Engineer: One loop arginine stands out at this site, with a binder glutamate and two positively charged binder residues close by. It belongs to a TfoX N-terminal domain-containing protein from Microbacterium.

The target sequence is: MVDHAARDRAHEAFDPIAQRYLARDGVDIGRMFGSEGLRVRGKVFAFVGFDGGLILKLPEARVDEISAEGWGTRMAMRGRPMREWAVLDVDELAHWDAAVGEAFAFVDELTE

The starting nanobody is: QLQLVESGGGLVQPGGSLRLSCEASGFDVLIIFEGWYRQAPGKQRELVAYIISNDFIDYADSVKGRFTISRDNAKNTVYLQMNSLRPEDTAIYYCVKAVITPRLRLQDYWGKGTPVTVSS

Analyst: All structures and outcomes here are computed, and none is measured. Numbering runs sequentially along each chain, with no antibody scheme. Residues are the binder's unless marked as the target's.

Engineer: Could Phe33 to Tyr, Glu34 to Trp, Ala98 to Trp and Arg105 to Asn cost the binder some grip?

Analyst: Yes, the predicted grip loosens greatly, with no reliable pose. Originally, Phe33 rests on target Phe33 and Phe50, Glu34 pairs with target Arg78, Ala98 touches target Met32, and Arg105 hydrogen-bonds to the target backbone. Losing the salt bridge while adding two bulky rings may be responsible.

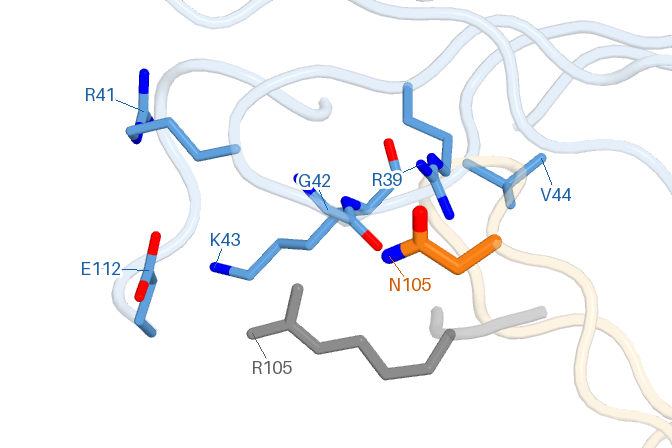
Arg105 to Asn is overlaid on the earlier pose, old side chain gray and new orange, with target residues including Arg41 and Gly42 in blue. Throughout, dashed lines are the polar contacts of just the one model drawn; the text goes by what most predictions agree on, which may be fewer bonds.

Engineer: Would ordering Asn54 to Arg, Arg103 to Glu, Leu104 to Phe and Arg105 to Gly give me a better binder?

Analyst: No, a far worse one is predicted, without a dependable placement. Asn54 and Arg103 hardly engage, but Leu104 in CDR3 nestles among target Lys43, Lys57, Trp85 and Val107. A larger ring beside a flexible glycine could unsettle that fit.

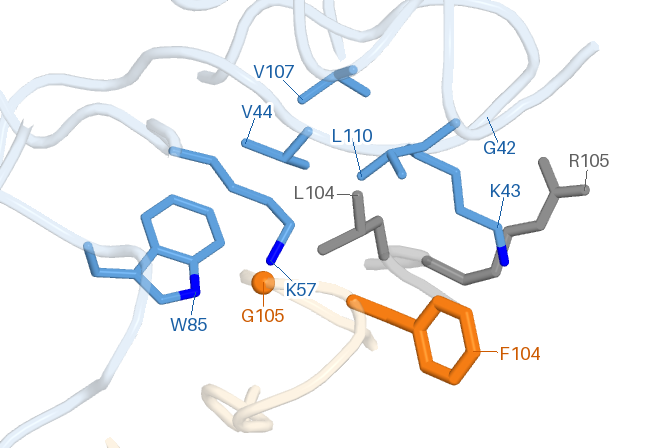
Leu104 to Phe and Arg105 to Gly appear with target Gly42, Lys43 and Trp85.

Engineer: Can you tell me whether Ile52 to Thr damages the interface?

Analyst: It likely benefits binding greatly, and this mutant replaces the start as the incumbent. Ile52 in CDR2 presses against target Phe50, which threonine only grazes. Meanwhile, Ser53 gains contact with target Met77 and a backbone hydrogen bond to target Arg78. The smaller side chain may let the loop settle.

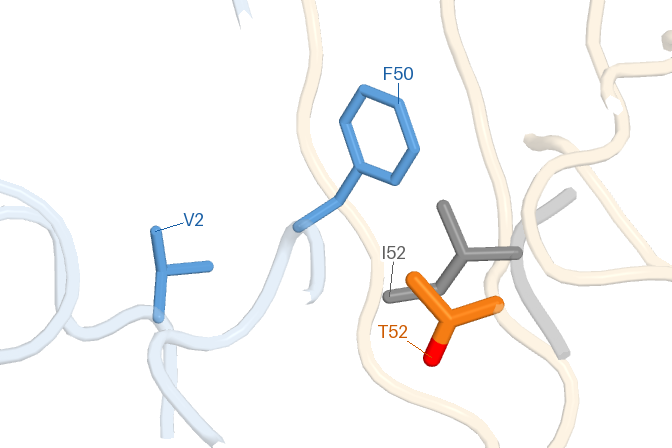
Ile52 to Thr appears with target Val2 and Phe50.

Engineer: Could Asp108 to Ile weaken the incumbent's grip?

Analyst: Yes, the modelled grip loosens sharply. Asp108 in CDR3 lies against target Met32 and Phe33, whereas isoleucine finds no lasting contact. The pose shifts and Ser53 loses its new interactions. A branched hydrophobe apparently fits poorly here, despite the nonpolar neighbours.

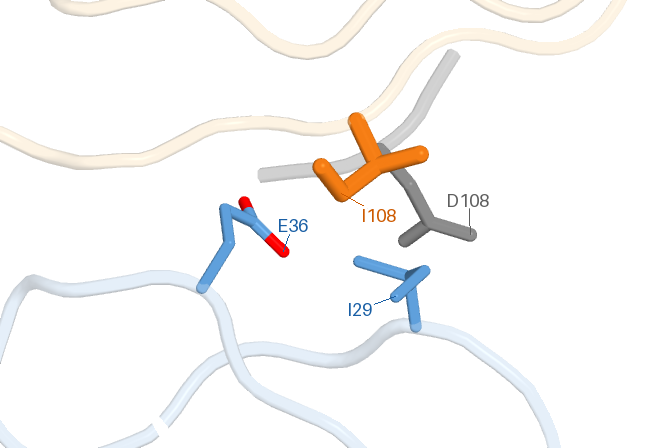
Asp108 to Ile appears with target Ile29 and Glu36, the old binder overlaid on the new pose.

Engineer: Would Asn54 to Tyr, Phe56 to Asn and Gln107 to Glu make a better binder?

Analyst: Yes, a better one is predicted, and it becomes the incumbent. Position 54 trades its hydrogen bond with target Asp51 for one to the backbone of target Ala76. Asn56 hydrogen-bonds to that aspartate, where phenylalanine only packed, and Thr52 now bonds to it too. Position 107 stays peripheral. Donors around the carboxylate plausibly help, though no mutation is isolated.

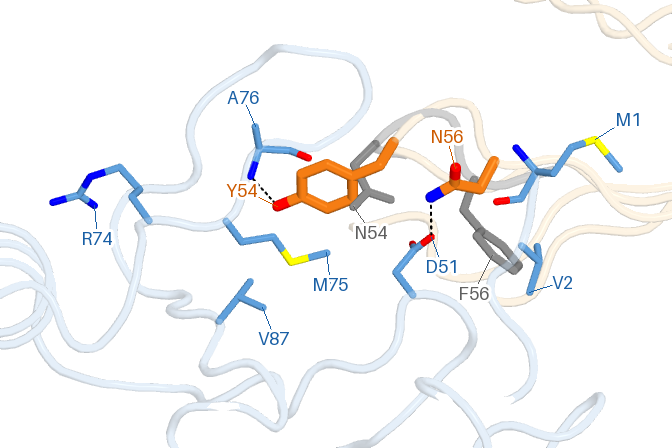
Phe56 to Asn and Asn54 to Tyr appear with target Asp51 and Ala76.

Engineer: Do Val29 to Thr, Leu30 to Arg and Asp58 to Gly damage the interface?

Analyst: Yes, binding likely suffers badly, and no convincing pose emerges. Val29 is marginal, but Leu30 in CDR1 sits among target Met75, Met77, Met82 and Trp85, probably a poor home for a charge. Glycine also removes the side chain that bonds to target His4.

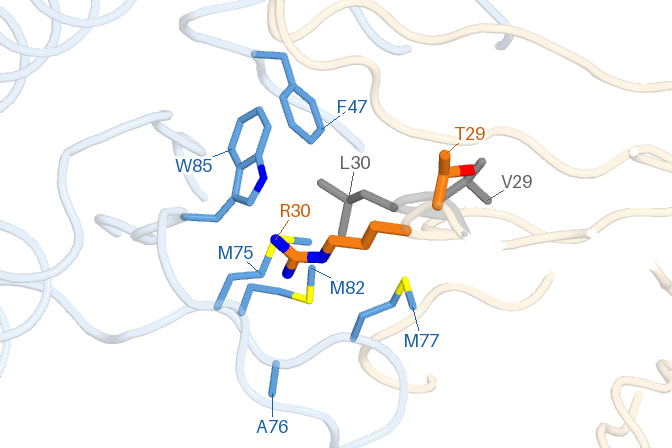
Leu30 to Arg and Val29 to Thr are overlaid on the earlier pose near target Met77, Met82 and Trp85.

Engineer: Could Ile100 to Lys cost some grip?

Analyst: Yes, the computed grip weakens drastically, leaving the placement uncertain. Ile100 in CDR3 contacts target Val44, Phe47 and Trp85. That nonpolar patch presumably cannot compensate a charged amine for leaving water.

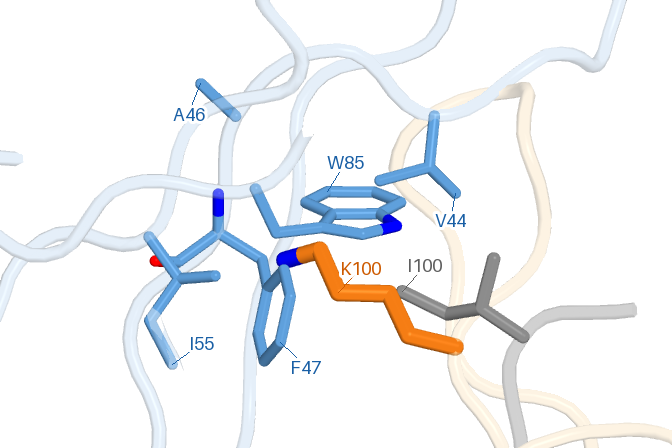
Ile100 to Lys is overlaid on the earlier pose near target Val44, Phe47 and Trp85.

Engineer: Would ordering Val29 to Glu, Glu107 to Leu and Asp108 to Gln get me a better binder?

Analyst: No, an equivalent one is predicted, so the incumbent stays. Positions 29 and 107 still only brush the target, and Gln108 keeps the contacts with target Met32 and Phe33. Ser53 and Tyr54 lose hydrogen bonds at no evident net cost.

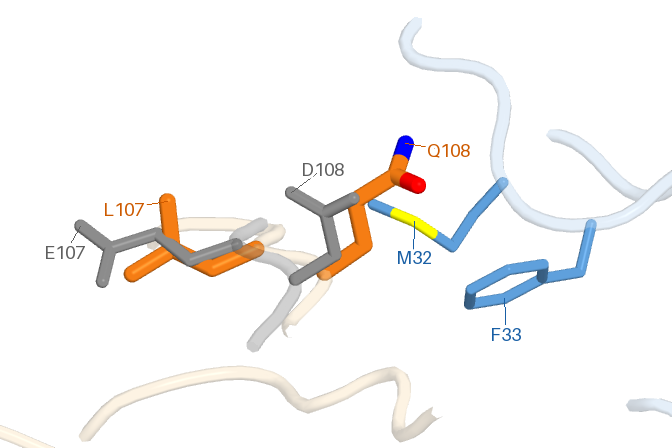
Asp108 to Gln and Glu107 to Leu appear with target Met32 and Phe33.

Engineer: Can you say whether Phe33 to Arg, Thr52 to Asn, Asn56 to Phe and Arg105 to Ser harm the interface?

Analyst: Binding likely suffers severely, with no trustworthy pose. The mutant removes the ring that meets target Phe33 and Phe50, alters two hydrogen-bond partners of target Asp51, and shortens the residue against target Gly42. Their effects cannot be separated.

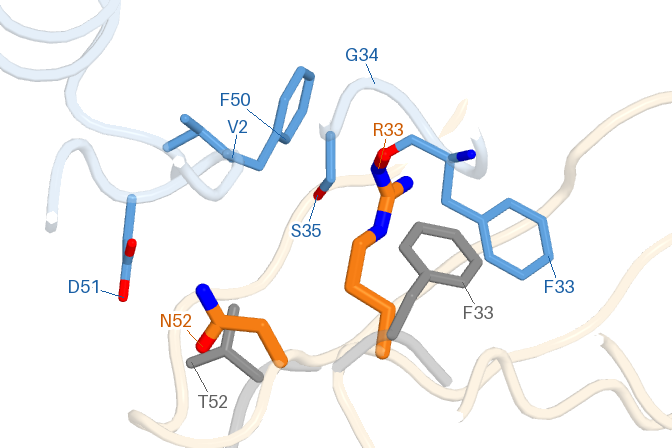
Phe33 to Arg and Thr52 to Asn appear with target Phe33, Phe50 and Asp51.

Engineer: Could Ile31 to Val, Phe33 to Ile and Tyr50 to Ile loosen the grip?

Analyst: Yes, the predicted grip loosens. Val31 still reaches target Met77 and Ile33 both target phenylalanines, while Ile50 loses target Val2. Smaller aliphatic groups may cover this surface less well than rings.

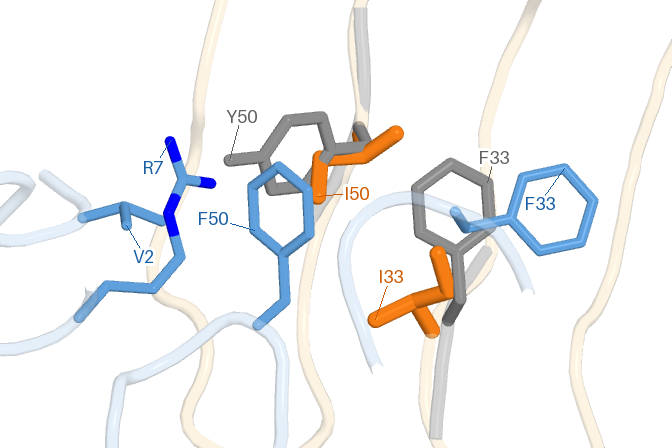
Tyr50 to Ile and Phe33 to Ile appear with target Val2, Phe33 and Phe50.

Engineer: Would Tyr54 to Trp, Ile100 to Gly and Arg103 to Lys give me a better binder?

Analyst: No, a much worse one is expected, with no settled pose. Tyr54 touches target Asp51 and Arg103 merely skims target Lys43. Glycine strips away Ile100's hydrophobic packing, a plausible cause given the lysine mutant there.

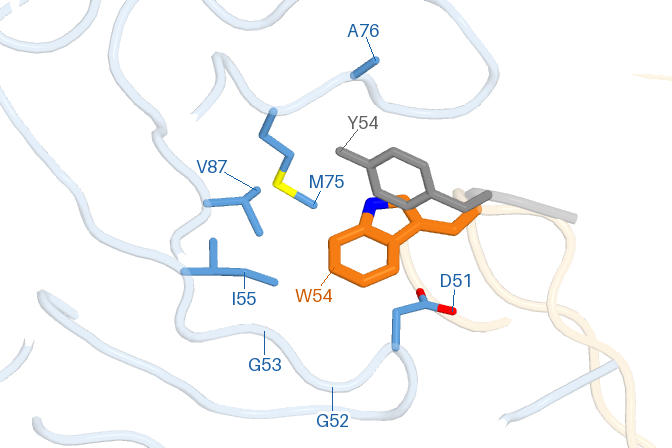
Tyr54 to Trp is overlaid on the earlier pose near target Asp51, Met75 and Ala76.

Engineer: Do Glu34 to Tyr, Asn56 to Tyr and Asp108 to Met damage the interface?

Analyst: Yes, predicted binding suffers heavily, and the pose is unresolved. Larger side chains replace the salt-bridge partner of target Arg78, a donor to target Asp51 and a neighbour of target Met32. Both crowding and lost polar pairing could contribute.

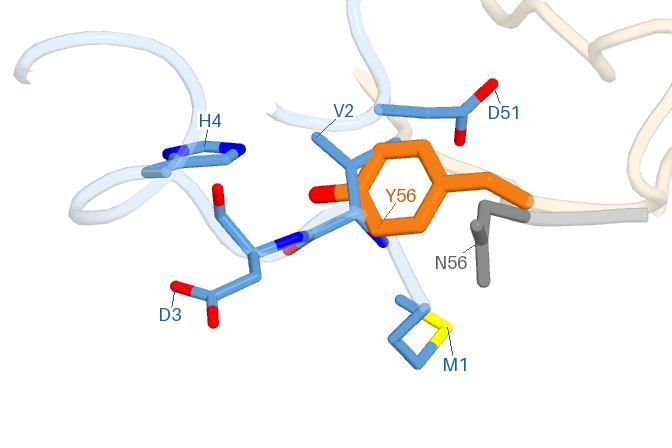
Asn56 to Tyr is overlaid on the earlier pose near target Met1, Val2 and Asp51.

Engineer: Could Thr52 to His cost the binder some grip?

Analyst: Yes, the modelled grip slackens greatly. Histidine still touches target Phe50 and Asp51 but lacks threonine's hydrogen bond to the latter. Ser53 and Tyr54 also lose their bonds to the target backbone, suggesting that the ring displaces CDR2.

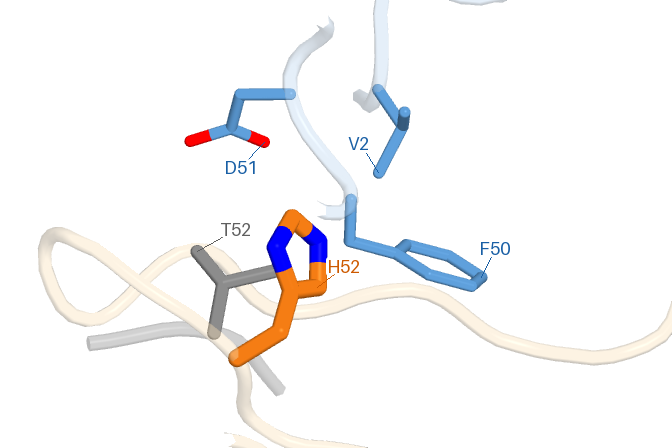
Thr52 to His appears with target Val2, Phe50 and Asp51.

Engineer: Would ordering Val29 to Trp, Leu30 to Trp, Ile57 to Phe and Leu106 to Glu improve on the incumbent?

Analyst: No, a worse binder is predicted. Position 29 stays marginal and position 57 keeps its backbone bond to target Val2, but Trp30 loses target Met75. Glu106 leaves target Gly30 and forms a salt bridge with target Arg39, which apparently cannot offset the altered packing.

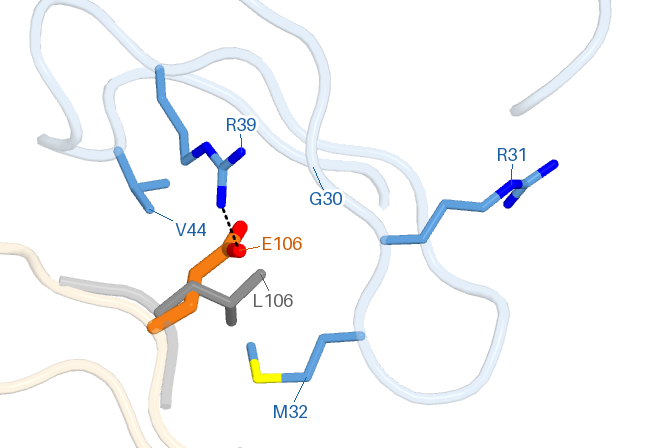
Leu106 to Glu appears with target Gly30, Met32 and Arg39.

Engineer: Can you tell whether Phe33 to Arg, Asn56 to Phe, Val96 to Ala and Arg105 to Tyr damage the interface?

Analyst: Binding likely suffers. Positions 96 and 105 keep their partners, as does Arg33, but its charge lies near target Arg7. Positions 52 and 56 both stop hydrogen-bonding to target Asp51. Repulsion and lost bonds are both reasonable suspects.

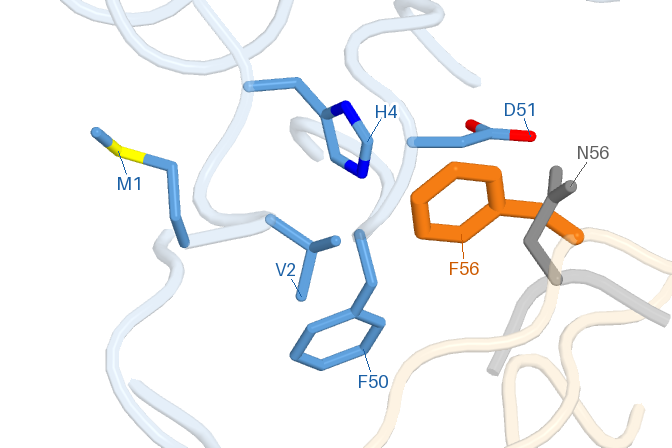
Asn56 to Phe appears with target Met1, Val2 and Asp51.

Engineer: Could Ser53 to Thr, Tyr54 to Asn, Ala98 to Gly and Asp108 to Ala cost some grip?

Analyst: No, the predicted grip tightens, making this the incumbent. Asn54 bonds to target Asp51 through both backbone and side chain, where tyrosine only packed. Position 53 exchanges target Met77 and Arg78 for target Met75. The trimmed positions 98 and 108 ease off target Met32, which Ile32 now reaches. Fuller bonding to the aspartate may help, but the credit belongs to the set.

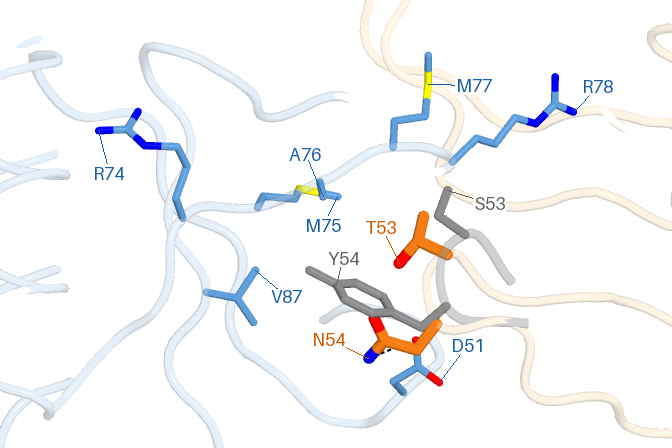
Tyr54 to Asn and Ser53 to Thr appear with target Asp51, Met75 and Met77.

Engineer: Would Asn56 to Leu, Lys97 to Trp and Arg105 to Gln give me a better binder?

Analyst: No, an equivalent one is computed, and the incumbent remains. Leu56 forfeits hydrogen bonds to target Met1 and Asp51. However, positive charges near target Arg78 and Lys43 disappear, and Asp58 pairs with target Arg7, so gains and losses may cancel.

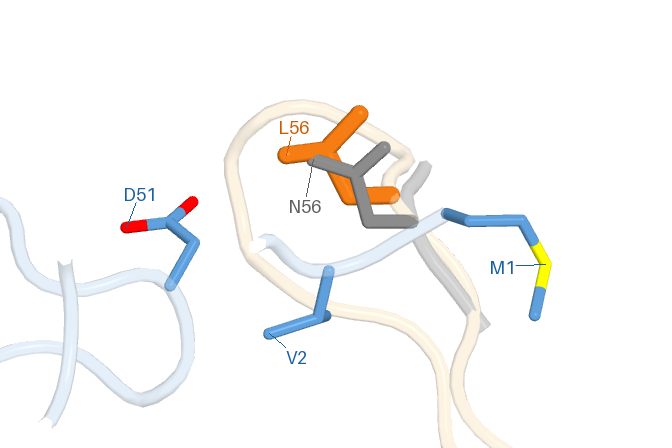
Asn56 to Leu appears with target Met1, Val2 and Asp51.

Engineer: Does Ile32 to Leu damage the interface?

Analyst: No, binding likely holds, and the incumbent is kept. Either isomer rests against target Met32, Phe47 and Phe50, suggesting this CDR1 position tolerates a change in branching.

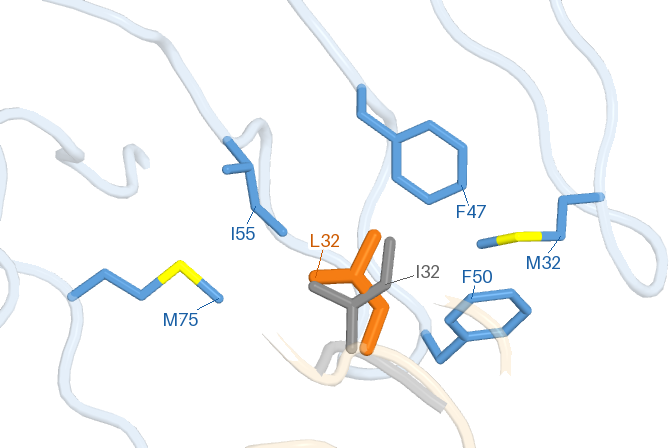
Ile32 to Leu appears with target Met32, Phe47 and Phe50.

Engineer: Could Thr52 to His loosen this incumbent's grip?

Analyst: Yes, the predicted grip weakens greatly. Histidine lies on target Val2 and Phe50 but loses target Asp51, to which Asn54 and Asn56 also lose hydrogen bonds. Again, the ring seems to disturb the surrounding loop.

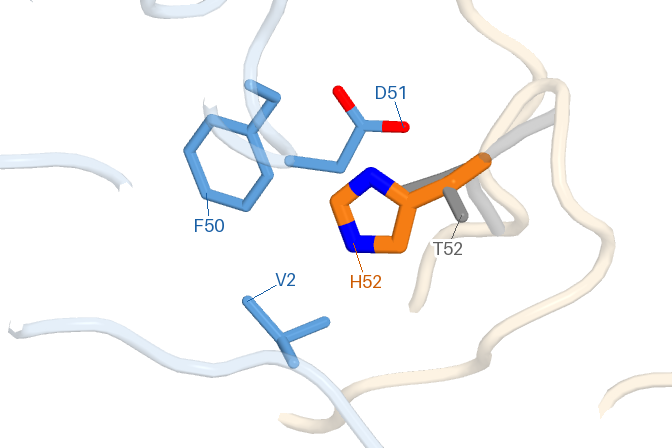
Thr52 to His is shown beside target Val2, Phe50 and Asp51.

Engineer: Which design ranks highest overall?

Analyst: The incumbent, predicted to bind far better than the start. It carries Ile52 to Thr, Ser53 to Thr, Phe56 to Asn, Ala98 to Gly, Gln107 to Glu and Asp108 to Ala, with position 54 back at asparagine.

Its sequence is: QLQLVESGGGLVQPGGSLRLSCEASGFDVLIIFEGWYRQAPGKQRELVAYITTNDNIDYADSVKGRFTISRDNAKNTVYLQMNSLRPEDTAIYYCVKGVITPRLRLEAYWGKGTPVTVSS

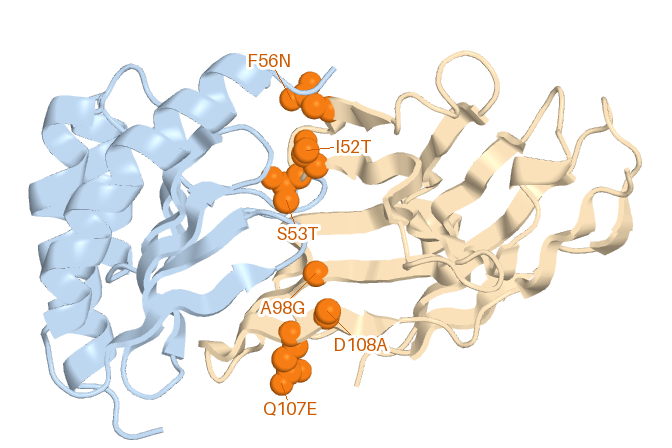
The whole final complex shows the target in pale blue and the binder in pale orange, with side chains that differ from the start as orange spheres.

Engineer: What does this target want from a binder?

Analyst: The predictions favor hydrophobic side chains against its methionines and aromatics: Leu30, Ile or Leu at 32, Phe33, Ile100, Leu104 and Leu106. Around target Asp51 they favor compact hydrogen-bond donors at 52, 54 and 56. The best design also keeps Glu34 opposite target Arg78, with small residues at 98 and 108.

Single mutations argue most clearly against Ile or His at 52, Lys at 100 and Ile at 108. Combined mutants suggest, less firmly, avoiding charge at 30 and 33 and aromatic rings at 34 and 56.